The target was a cupin domain-containing protein from Succinivibrionaceae.

Target sequence: MAFEVVLSDKSKKFENKSESEHVSFCDIGEFACIKDYIMECPDAKLTMNSKLFLKDLLKFTGMEMSFGYMEPDTVGPFSHKHKLNEEVYIVLSGNGTMTVDNKDYSLKEGSVMRIDPAGVRKLSSGNKGLTYICIQTKSNSLEGYTMTDGEIL

Starting minibinder sequence: GISYDFEATESDRLTLDILAQYIGDEEAFDEFLEMLRSGLKQAGVTIDEDSSGNALNLMAKASREFRKNGSDEALKELIAFAKVVFKLLFQ

Computed backbone of the complex, before any changes:
């Protein structure tokens, strides 16, 4: 039994989306419009504004990727950690703070942060709001990336 | 540990590891659900509170059924709703 998290009928739509044998593709629009994406789980009666999860929509097999927007001066939910996945945050615009293991890291456009599964983290937005990408992938899962995985044709 | 008789995915097992900390005690599980409710609201998630069919109410119902009779169906339902809630909370 699995319930899907999908784009809401009220959400901004992809500006372009296509599928082929080896490619899933979409245009999500300008990053300023990330706030207009709405995810929902109808079976769970839950709706999340200003969030876009791409794994299921684009059929990722090795990671989750989400786009998010936090309104200015928003404190995120409680601190948490993961068991298996590392996370990477990429800040697209605005400002904020990521607290990891009680240390604050100031975030701005172009900030990139990797957090180990065990890192106890909490995200907050600053006075400009915060637009970001969050990527999750299983820690230590990348194999052969620079040596033998590539193939010249 | 939680006992069950169905094939569980890795994601199911990770979800069960979290649930196992609370599911054996109704009061502890209800407190856990209130923590999840607070976290969801803080994350900007809208919960249809007028519907008894929302995820948190269904998790409460499924947990009671599981504690009462060990139902695999109740546990599968609990896992399914918990996965959605955790996805929205833990990004």
């Amino acid at each position: 039994m699995a319930f899907e998290v999908v784009l809401s009928d009220k959400s901004k739509k992809f500006e372009n989306k296509s599928e082929s044998e080896h490619v899933s593709f979409c245009d999500i629009g300008e990053f300023a419009c990330i706030k207009d994406y709405i995810m929902e789980c109808p079976d769970a009666k839950l709706t999340m504004n200003s969030k876009l999860f791409l794994k299921d929509l684009l059929k990722f097999t090795g990671m989750e990727m989400s786009f998010g927007y936090m309104e200015p001066d928003t404190v995120g939910p409680f601190s948490h950690k993961h068991k298996l996945n590392e996370e990477v945050y990429i800040v697209l615009s605005g400002n904020g703070t990521m607290t990891v293991d009680n240390k604050d890291y100031s975030l701005k456009e172009g900030s990139v942060m990797r957090i180990d599964p065990a890192g106890v983290r909490k995200l907050s937005s600053g006075n400009k709001g915060l637009t970001y990408i969050c990527i999750q992938t299983k820690s230590n899962s990348l194999e052969g990336y620079t040596m033998t995985d590539g193939e010249i044709l | 540990g939680i006992s069950y008789d169905f094939e569980a995915t890795e994601s199911d097992r990770l979800t069960l590891d979290i649930l196992a900390q609370y599911i054996g005690d109704e009061e502890a599980f209800d407190e856990f659900l209130e923590m999840l409710r607070s976290g969801l609201k803080q994350a900007g998630v809208t919960i249809d509170e007028d519907s008894s069919g929302n995820a948190l109410n269904l998790m409460a119902k499924a947990s009671r059924e599981f504690r009462k009779n060990g139902s695999d169906e109740a546990l599968k339902e609990l896992i399914a709703f918990a996965k959605v809630v955790f996805k929205l909370l833990f990004q």

All structures and effects described here were predicted computationally, and no binding was measured.

## Mutant 1

Q42K+A80E lowered predicted affinity relative to the starting design, which remained the parent sequence. In binder helix 2, Q42 had hydrogen-bonded to the backbone of target V75 and G76, whereas K42 kept only a contact with P77. In helix 4, E80 still touched target M1 but lost the contact with F3, a nonpolar ring that probably suits a carboxylate poorly.

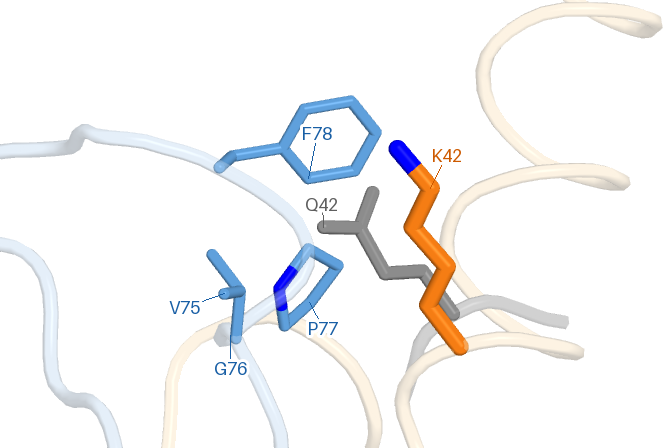
Q42K beside target V75, G76, P77 and F78, with the old side chain in gray, the new one in orange and target residues in blue. These views use one predicted model apiece and draw its polar contacts as dashes; the discussion ignores those that don't recur across predictions.

## Mutant 2

E77V+F81N left predicted affinity essentially unchanged and was not retained. In binder helix 4, V77 lost the glutamate's contact with target M1, while N81 touched M1 instead of F3 and A44. Neither original side chain therefore appeared essential.

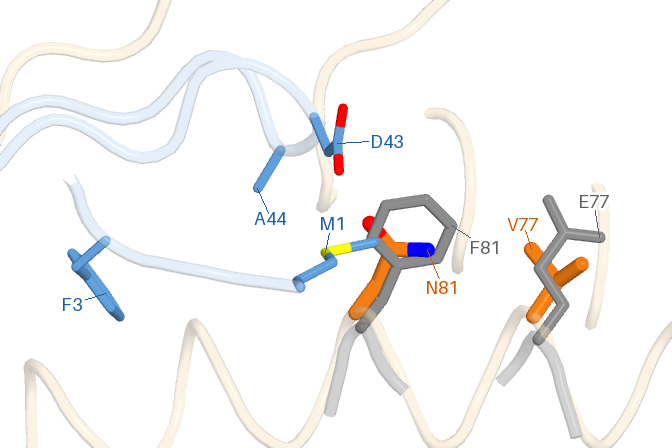
E77V and F81N with target M1, F3, D43 and A44.

## Mutant 3

T46E+A80E+L88V was a poorer predicted binder and was discarded. On the binder's strand, E46 preserved the backbone pairing with target T47 and added a hydrogen bond to N49. In helix 4, E80 only grazed target M1, and V88 kept M48 but exchanged L46 and F53 for F3. Valine may be too short to fill this hydrophobic patch, although its effect was not isolated.

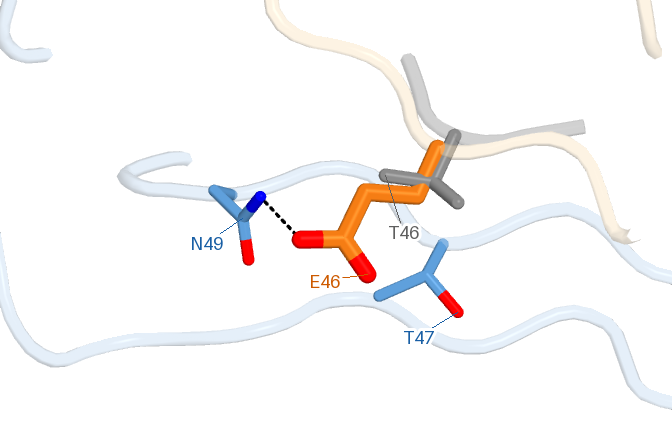
T46E with target T47 and N49.

## Mutant 4

Q42Y+A80G was predicted to bind much more weakly, so the parent sequence stood. Binder Y42 lay along target residues T74 to P77 and kept a hydrogen bond to the V75 backbone, but G80 scarcely reached target M1 and F3. Glycine removes a nonpolar methyl group and tends to destabilize helices, which may have outweighed the broader tyrosine contact. A cost from the tyrosine itself could not be excluded.

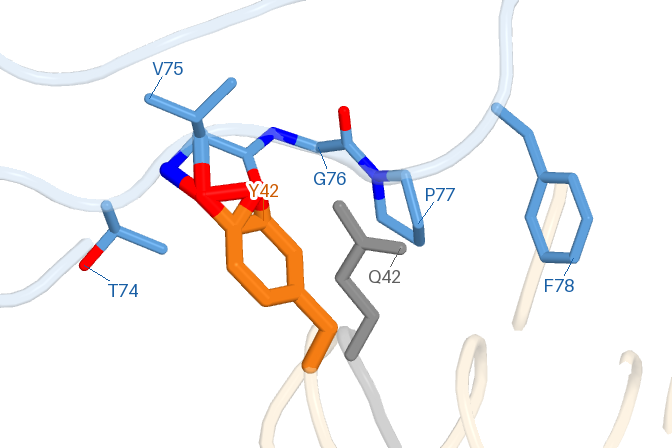
Q42Y with target T74, V75, G76, P77 and F78.

## Mutant 5

With Q42K+A80E+F81N, predicted affinity was about that of the parent sequence, which was kept. As in mutant 1, binder K42 lost the hydrogen bonds to the target backbone and E80 lost target F3. Here, however, helix 4 made new contacts: N81 with target M1, V84 with M1 and A44, and K87 with F3. Since only F81N distinguished the two mutants, replacing the phenylalanine apparently offset the cost of the other mutations.

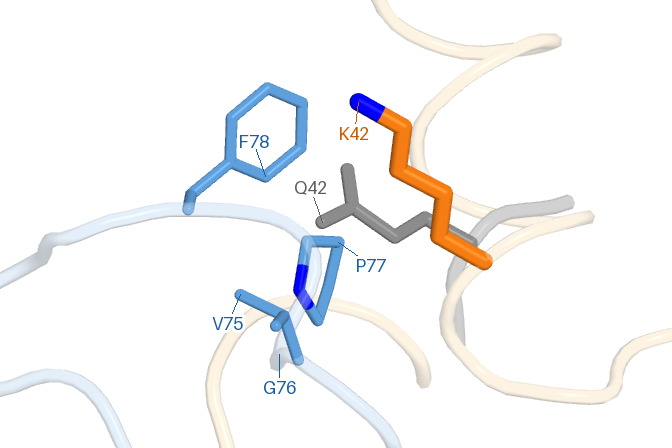
Q42K with target V75, G76, P77 and F78.

## Mutant 6

L19I+G53D+F90K gave lower predicted affinity and was dropped. Binder position 19 in helix 1 had no stable target contact, and loop position 53 stayed peripheral. At the end of helix 4, F90 had rested against target F78 and H80 and hydrogen-bonded through its backbone to H82. K90 touched H80 and H82 but lost both F78 and that bond, suggesting that an aromatic ring better suits this aromatic surface.

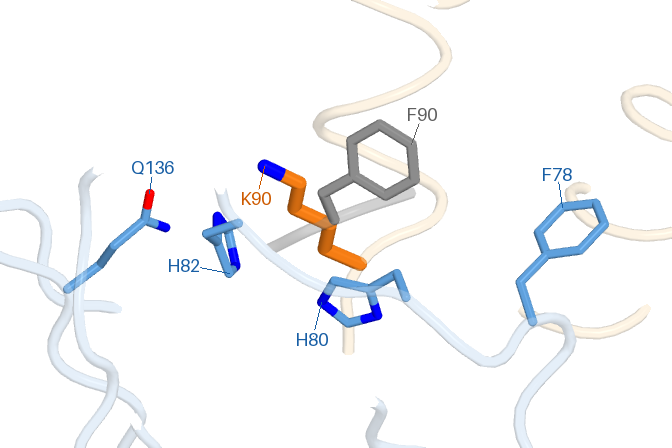
F90K with target F78, H80, H82 and Q136.

## Mutant 7

Q42K+K76L was a comparable predicted binder and was not carried forward. Binder position 76, in helix 4, only brushed target M1 with either side chain. K42 again gave up the hydrogen bonds to target V75 and G76, so these seemed dispensable, and A80E became the likelier cause of the decline in mutant 1.

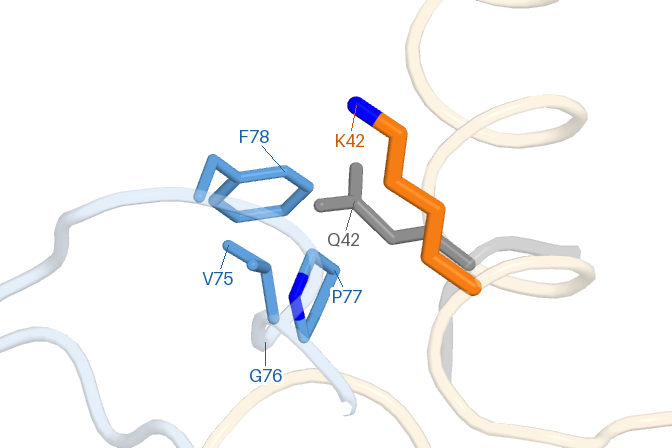
Q42K alongside the target loop from V75 to F78.

## Mutant 8

Predicted affinity was far lower for V45I+A80W, which was rejected. In the parent sequence, V45 on the strand contacted target L46 and M48, and A80 contacted target M1 and F3. The mutant could not be placed reliably on the target, leaving no new contacts to interpret. Both mutations added bulk, so crowding at either site is a possible cause.

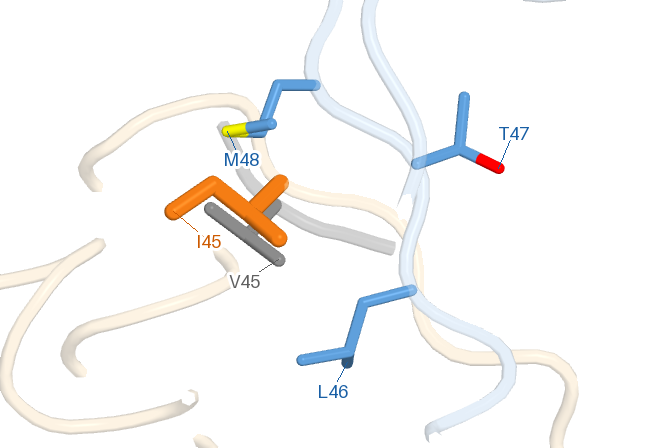
V45I with target L46, T47 and M48.

## Mutant 9

S3D+F81P was predicted to bind more tightly and became the parent sequence. Binder loop position 3 made no lasting target contact before or after. P81 kept target F3 but lost A44, while L58 in binder helix 3 gained a contact with F3. Proline usually disrupts helices, but here it may have let helices 3 and 4 settle around the target's ring. A contribution from S3D remained possible.

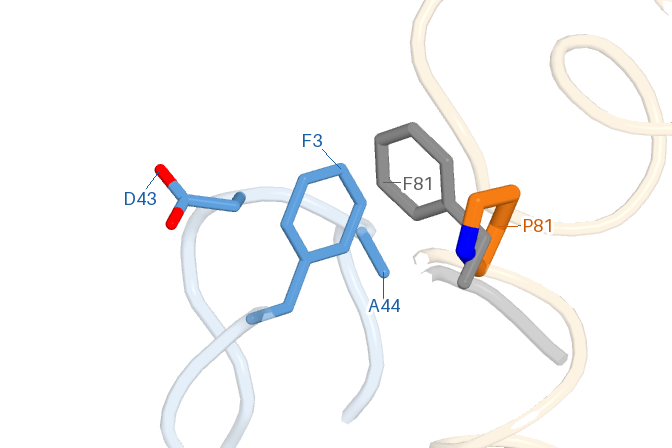
F81P with target F3, D43 and A44.

## Mutant 10

L14I+K83L made no appreciable difference to predicted affinity and was not adopted. In binder helix 1, isoleucine contacted target K83 as leucine had, consistent with either being able to lie against the lysine's aliphatic stem. The binder's own position 83, in helix 4, had no persistent target contact in either form.

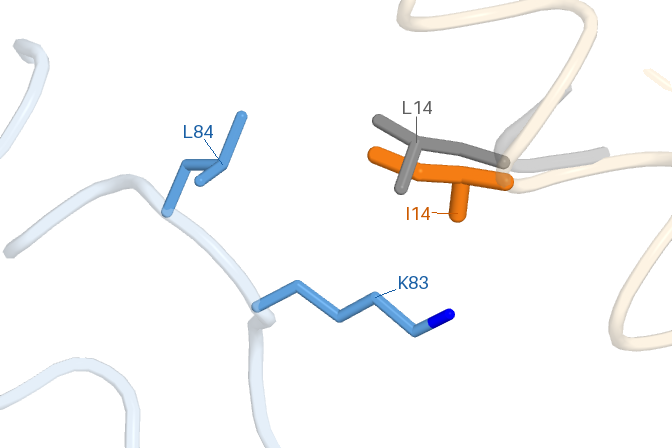
L14I with target K83 and L84.

## Mutant 11

Q42K+G44N+G53D was a better predicted binder, and all three mutations entered the parent sequence. Binder loop residue G44 had only skimmed target T47, M48 and N49, whereas N44 lay against N49 and formed backbone hydrogen bonds with it. K42 touched target G76 and P77, as Q42 did in the preceding parent sequence, and D53 stayed peripheral. The contacts pointed to G44N, which appeared to extend the pairing between binder and target strands, but it was not tested alone.

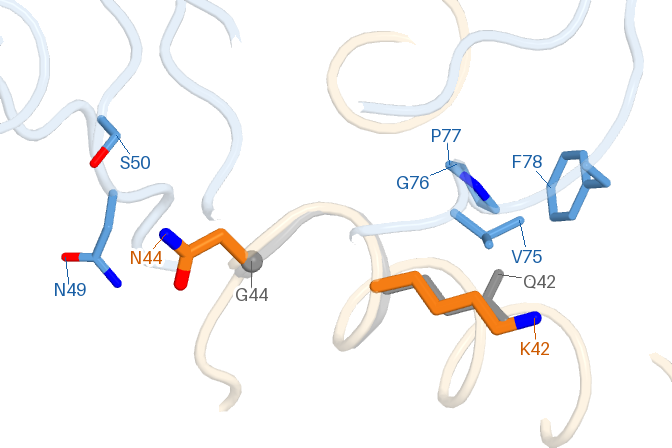
Q42K and G44N with target N49, S50 and V75 to F78.

## Mutant 12

L40I+V84S+L89M sharply lowered predicted affinity and was discarded. Binder position 40, in helix 2, remained marginal to target L46. In helix 4, S84 kept target C41 but lost F3, and M89 kept F78 but lost P77. New contacts elsewhere, including binder M35 with target F78, did not compensate. Placing a small polar serine in a hydrophobic part of the interface was a plausible cause, though the other mutations may have contributed.

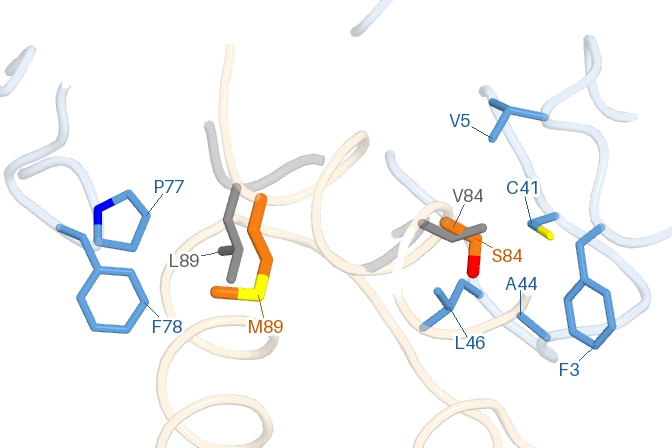
V84S and L89M with target F3, V5, C41, A44, L46, P77 and F78.

## Mutant 13

K87R+Q91D was predicted to bind about as tightly as the parent sequence, which was retained. Binder R87 kept the salt bridge to target E64 and added one to D56, but lost contact with F53. The C-terminal D91 formed a salt bridge with target K51 and a new hydrogen bond to S66, yet sat near the negatively charged target E87. Repulsion and the cost of desolvating charges may have cancelled the gains.

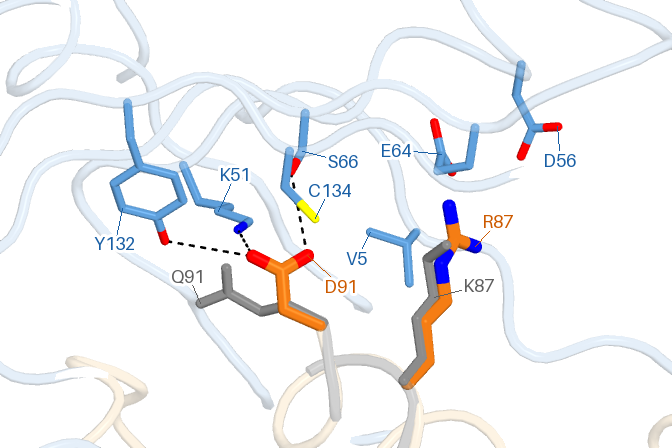
K87R and Q91D with target V5, K51, D56, E64, S66, Y132 and C134.

## Mutant 14

D53E+L89Q was predicted to bind more weakly and was set aside. Binder position 53 stayed at the fringe of the interface. Q89 retained target F78 but not P77, while its binder neighbors also lost interactions: F90 with target F78, and Q91 its hydrogen bond to target K51. A leucine on this nonpolar loop surface may help to seat the whole end of helix 4.

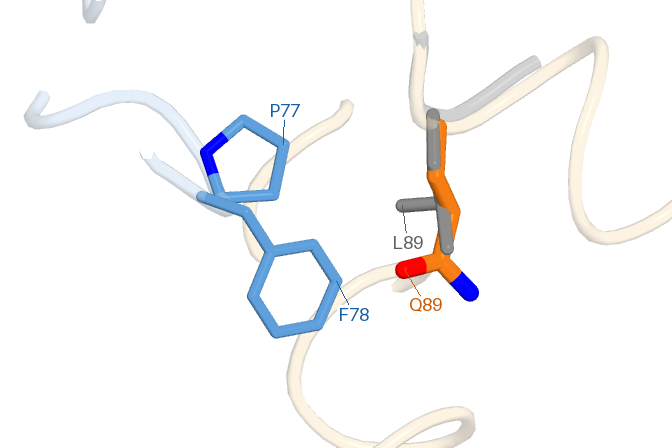
L89Q with target P77 and F78.

## Mutant 15

G39A+L40I+F90N was a poorer predicted binder, leaving the parent sequence unchanged. In binder helix 2, A39 gained a contact with target F78, while I40 lost its faint contact with L46. Binder V45 also lost target L46. N90 kept target H80 but no longer reached F78, echoing mutant 6 and supporting a preference for phenylalanine, although both mutants carried other changes.

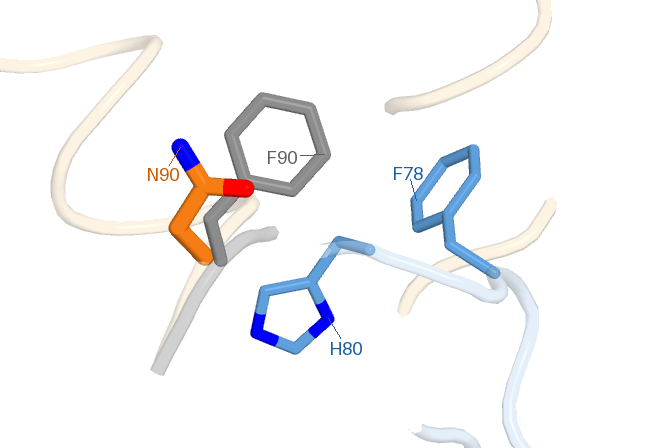
F90N with target F78 and H80.

## Mutant 16

Predicted affinity was higher with A80L+Q91N, which became the parent sequence. Binder L80 contacted target F3 but no longer M1. N91 gave up the glutamine's hydrogen bonds to target Y132 and H82, made a backbone hydrogen bond with K51, touched F53 and hydrogen-bonded to Q136. Binder F90 also regained its backbone bond to target H82. Leucine may offer target F3 more nonpolar surface without the bulk of tryptophan, and the shorter amide may fit the terminal site better, but the two effects could not be separated.

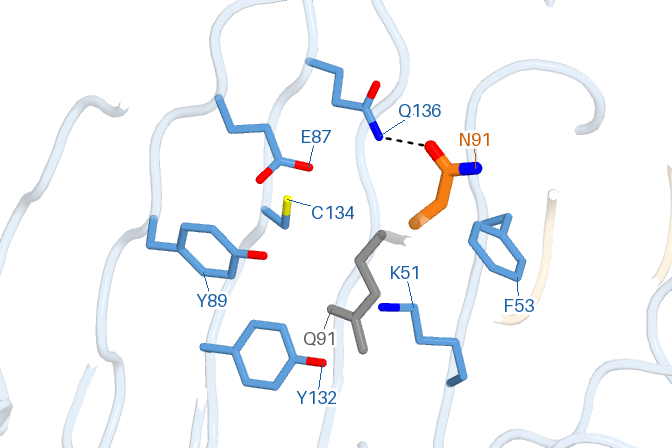
Q91N with target K51, F53, E87, Y89, Y132, C134 and Q136.

## Mutant 17

D48S+D53N+L58F was a much poorer predicted binder and was rejected. Binder S48 preserved the backbone bond to target K45, N53 remained peripheral, and F58 reached target M1 as well as F3. Binder N44 lost part of its hydrogen bonding to target N49. These modest changes did not explain so large a decline. Removing negative charge near target K45 or crowding helix 3 with a larger ring may have contributed.

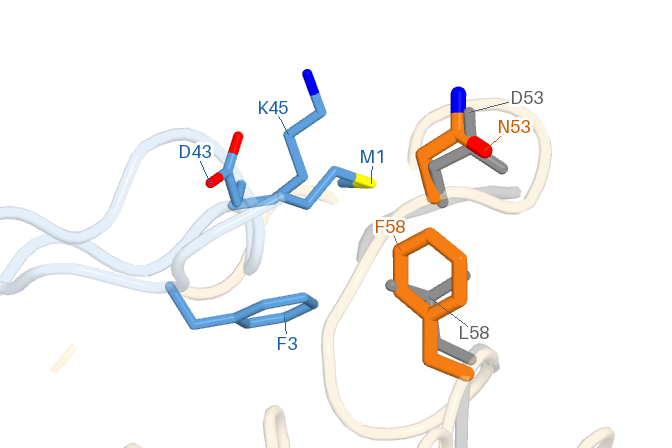
D53N and L58F with target M1, F3, D43 and K45.

## Final design and interface preferences

Mutant 16 was the best design overall. It carried S3D+Q42K+G44N+G53D+A80L+F81P+Q91N and was predicted to bind far more tightly than the starting design, with a confidently modelled interface.

Final sequence: GIDYDFEATESDRLTLDILAQYIGDEEAFDEFLEMLRSGLKKANVTIDEDSSDNALNLMAKASREFRKNGSDEALKELILPAKVVFKLLFN

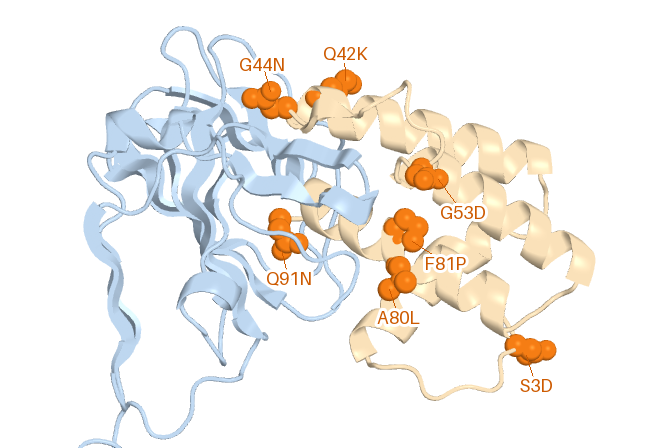
The final complex, with the target in pale blue, the binder in pale orange and side chains that differ from the start as orange spheres.

The predictions favored a binder that pairs its backbone with the target strand, through N44, T46, D48 and A55 opposite target N49, T47, K45 and A44, respectively. Aliphatic side chains at binder positions 45, 47 and 88 covered the adjoining hydrophobic patch of target L46, M48 and F53. Around target F3, the preference was for nonpolar residues of moderate size, as in binder L58, L80, P81 and V84. Leucine at 89 and phenylalanine at 90 suited the target's loop residues P77, F78 and H80. Polar interactions completed the site, with salt bridges from binder D17 to target K83 and from binder K87 to target E64, and a neutral amide at 91 bonding to target Q136.

Because mutations were always combined, the substitutions to avoid were inferred. The predictions argued against glycine, tryptophan and, less consistently, glutamate at binder position 80, a shorter side chain at 88, and polar replacements at 84, 89 or 90. They also disfavored enlarging position 58 while removing the acidic residues at 48 and 53. Overall, they favored extended backbone pairing and closely fitted nonpolar side chains over additional salt bridges.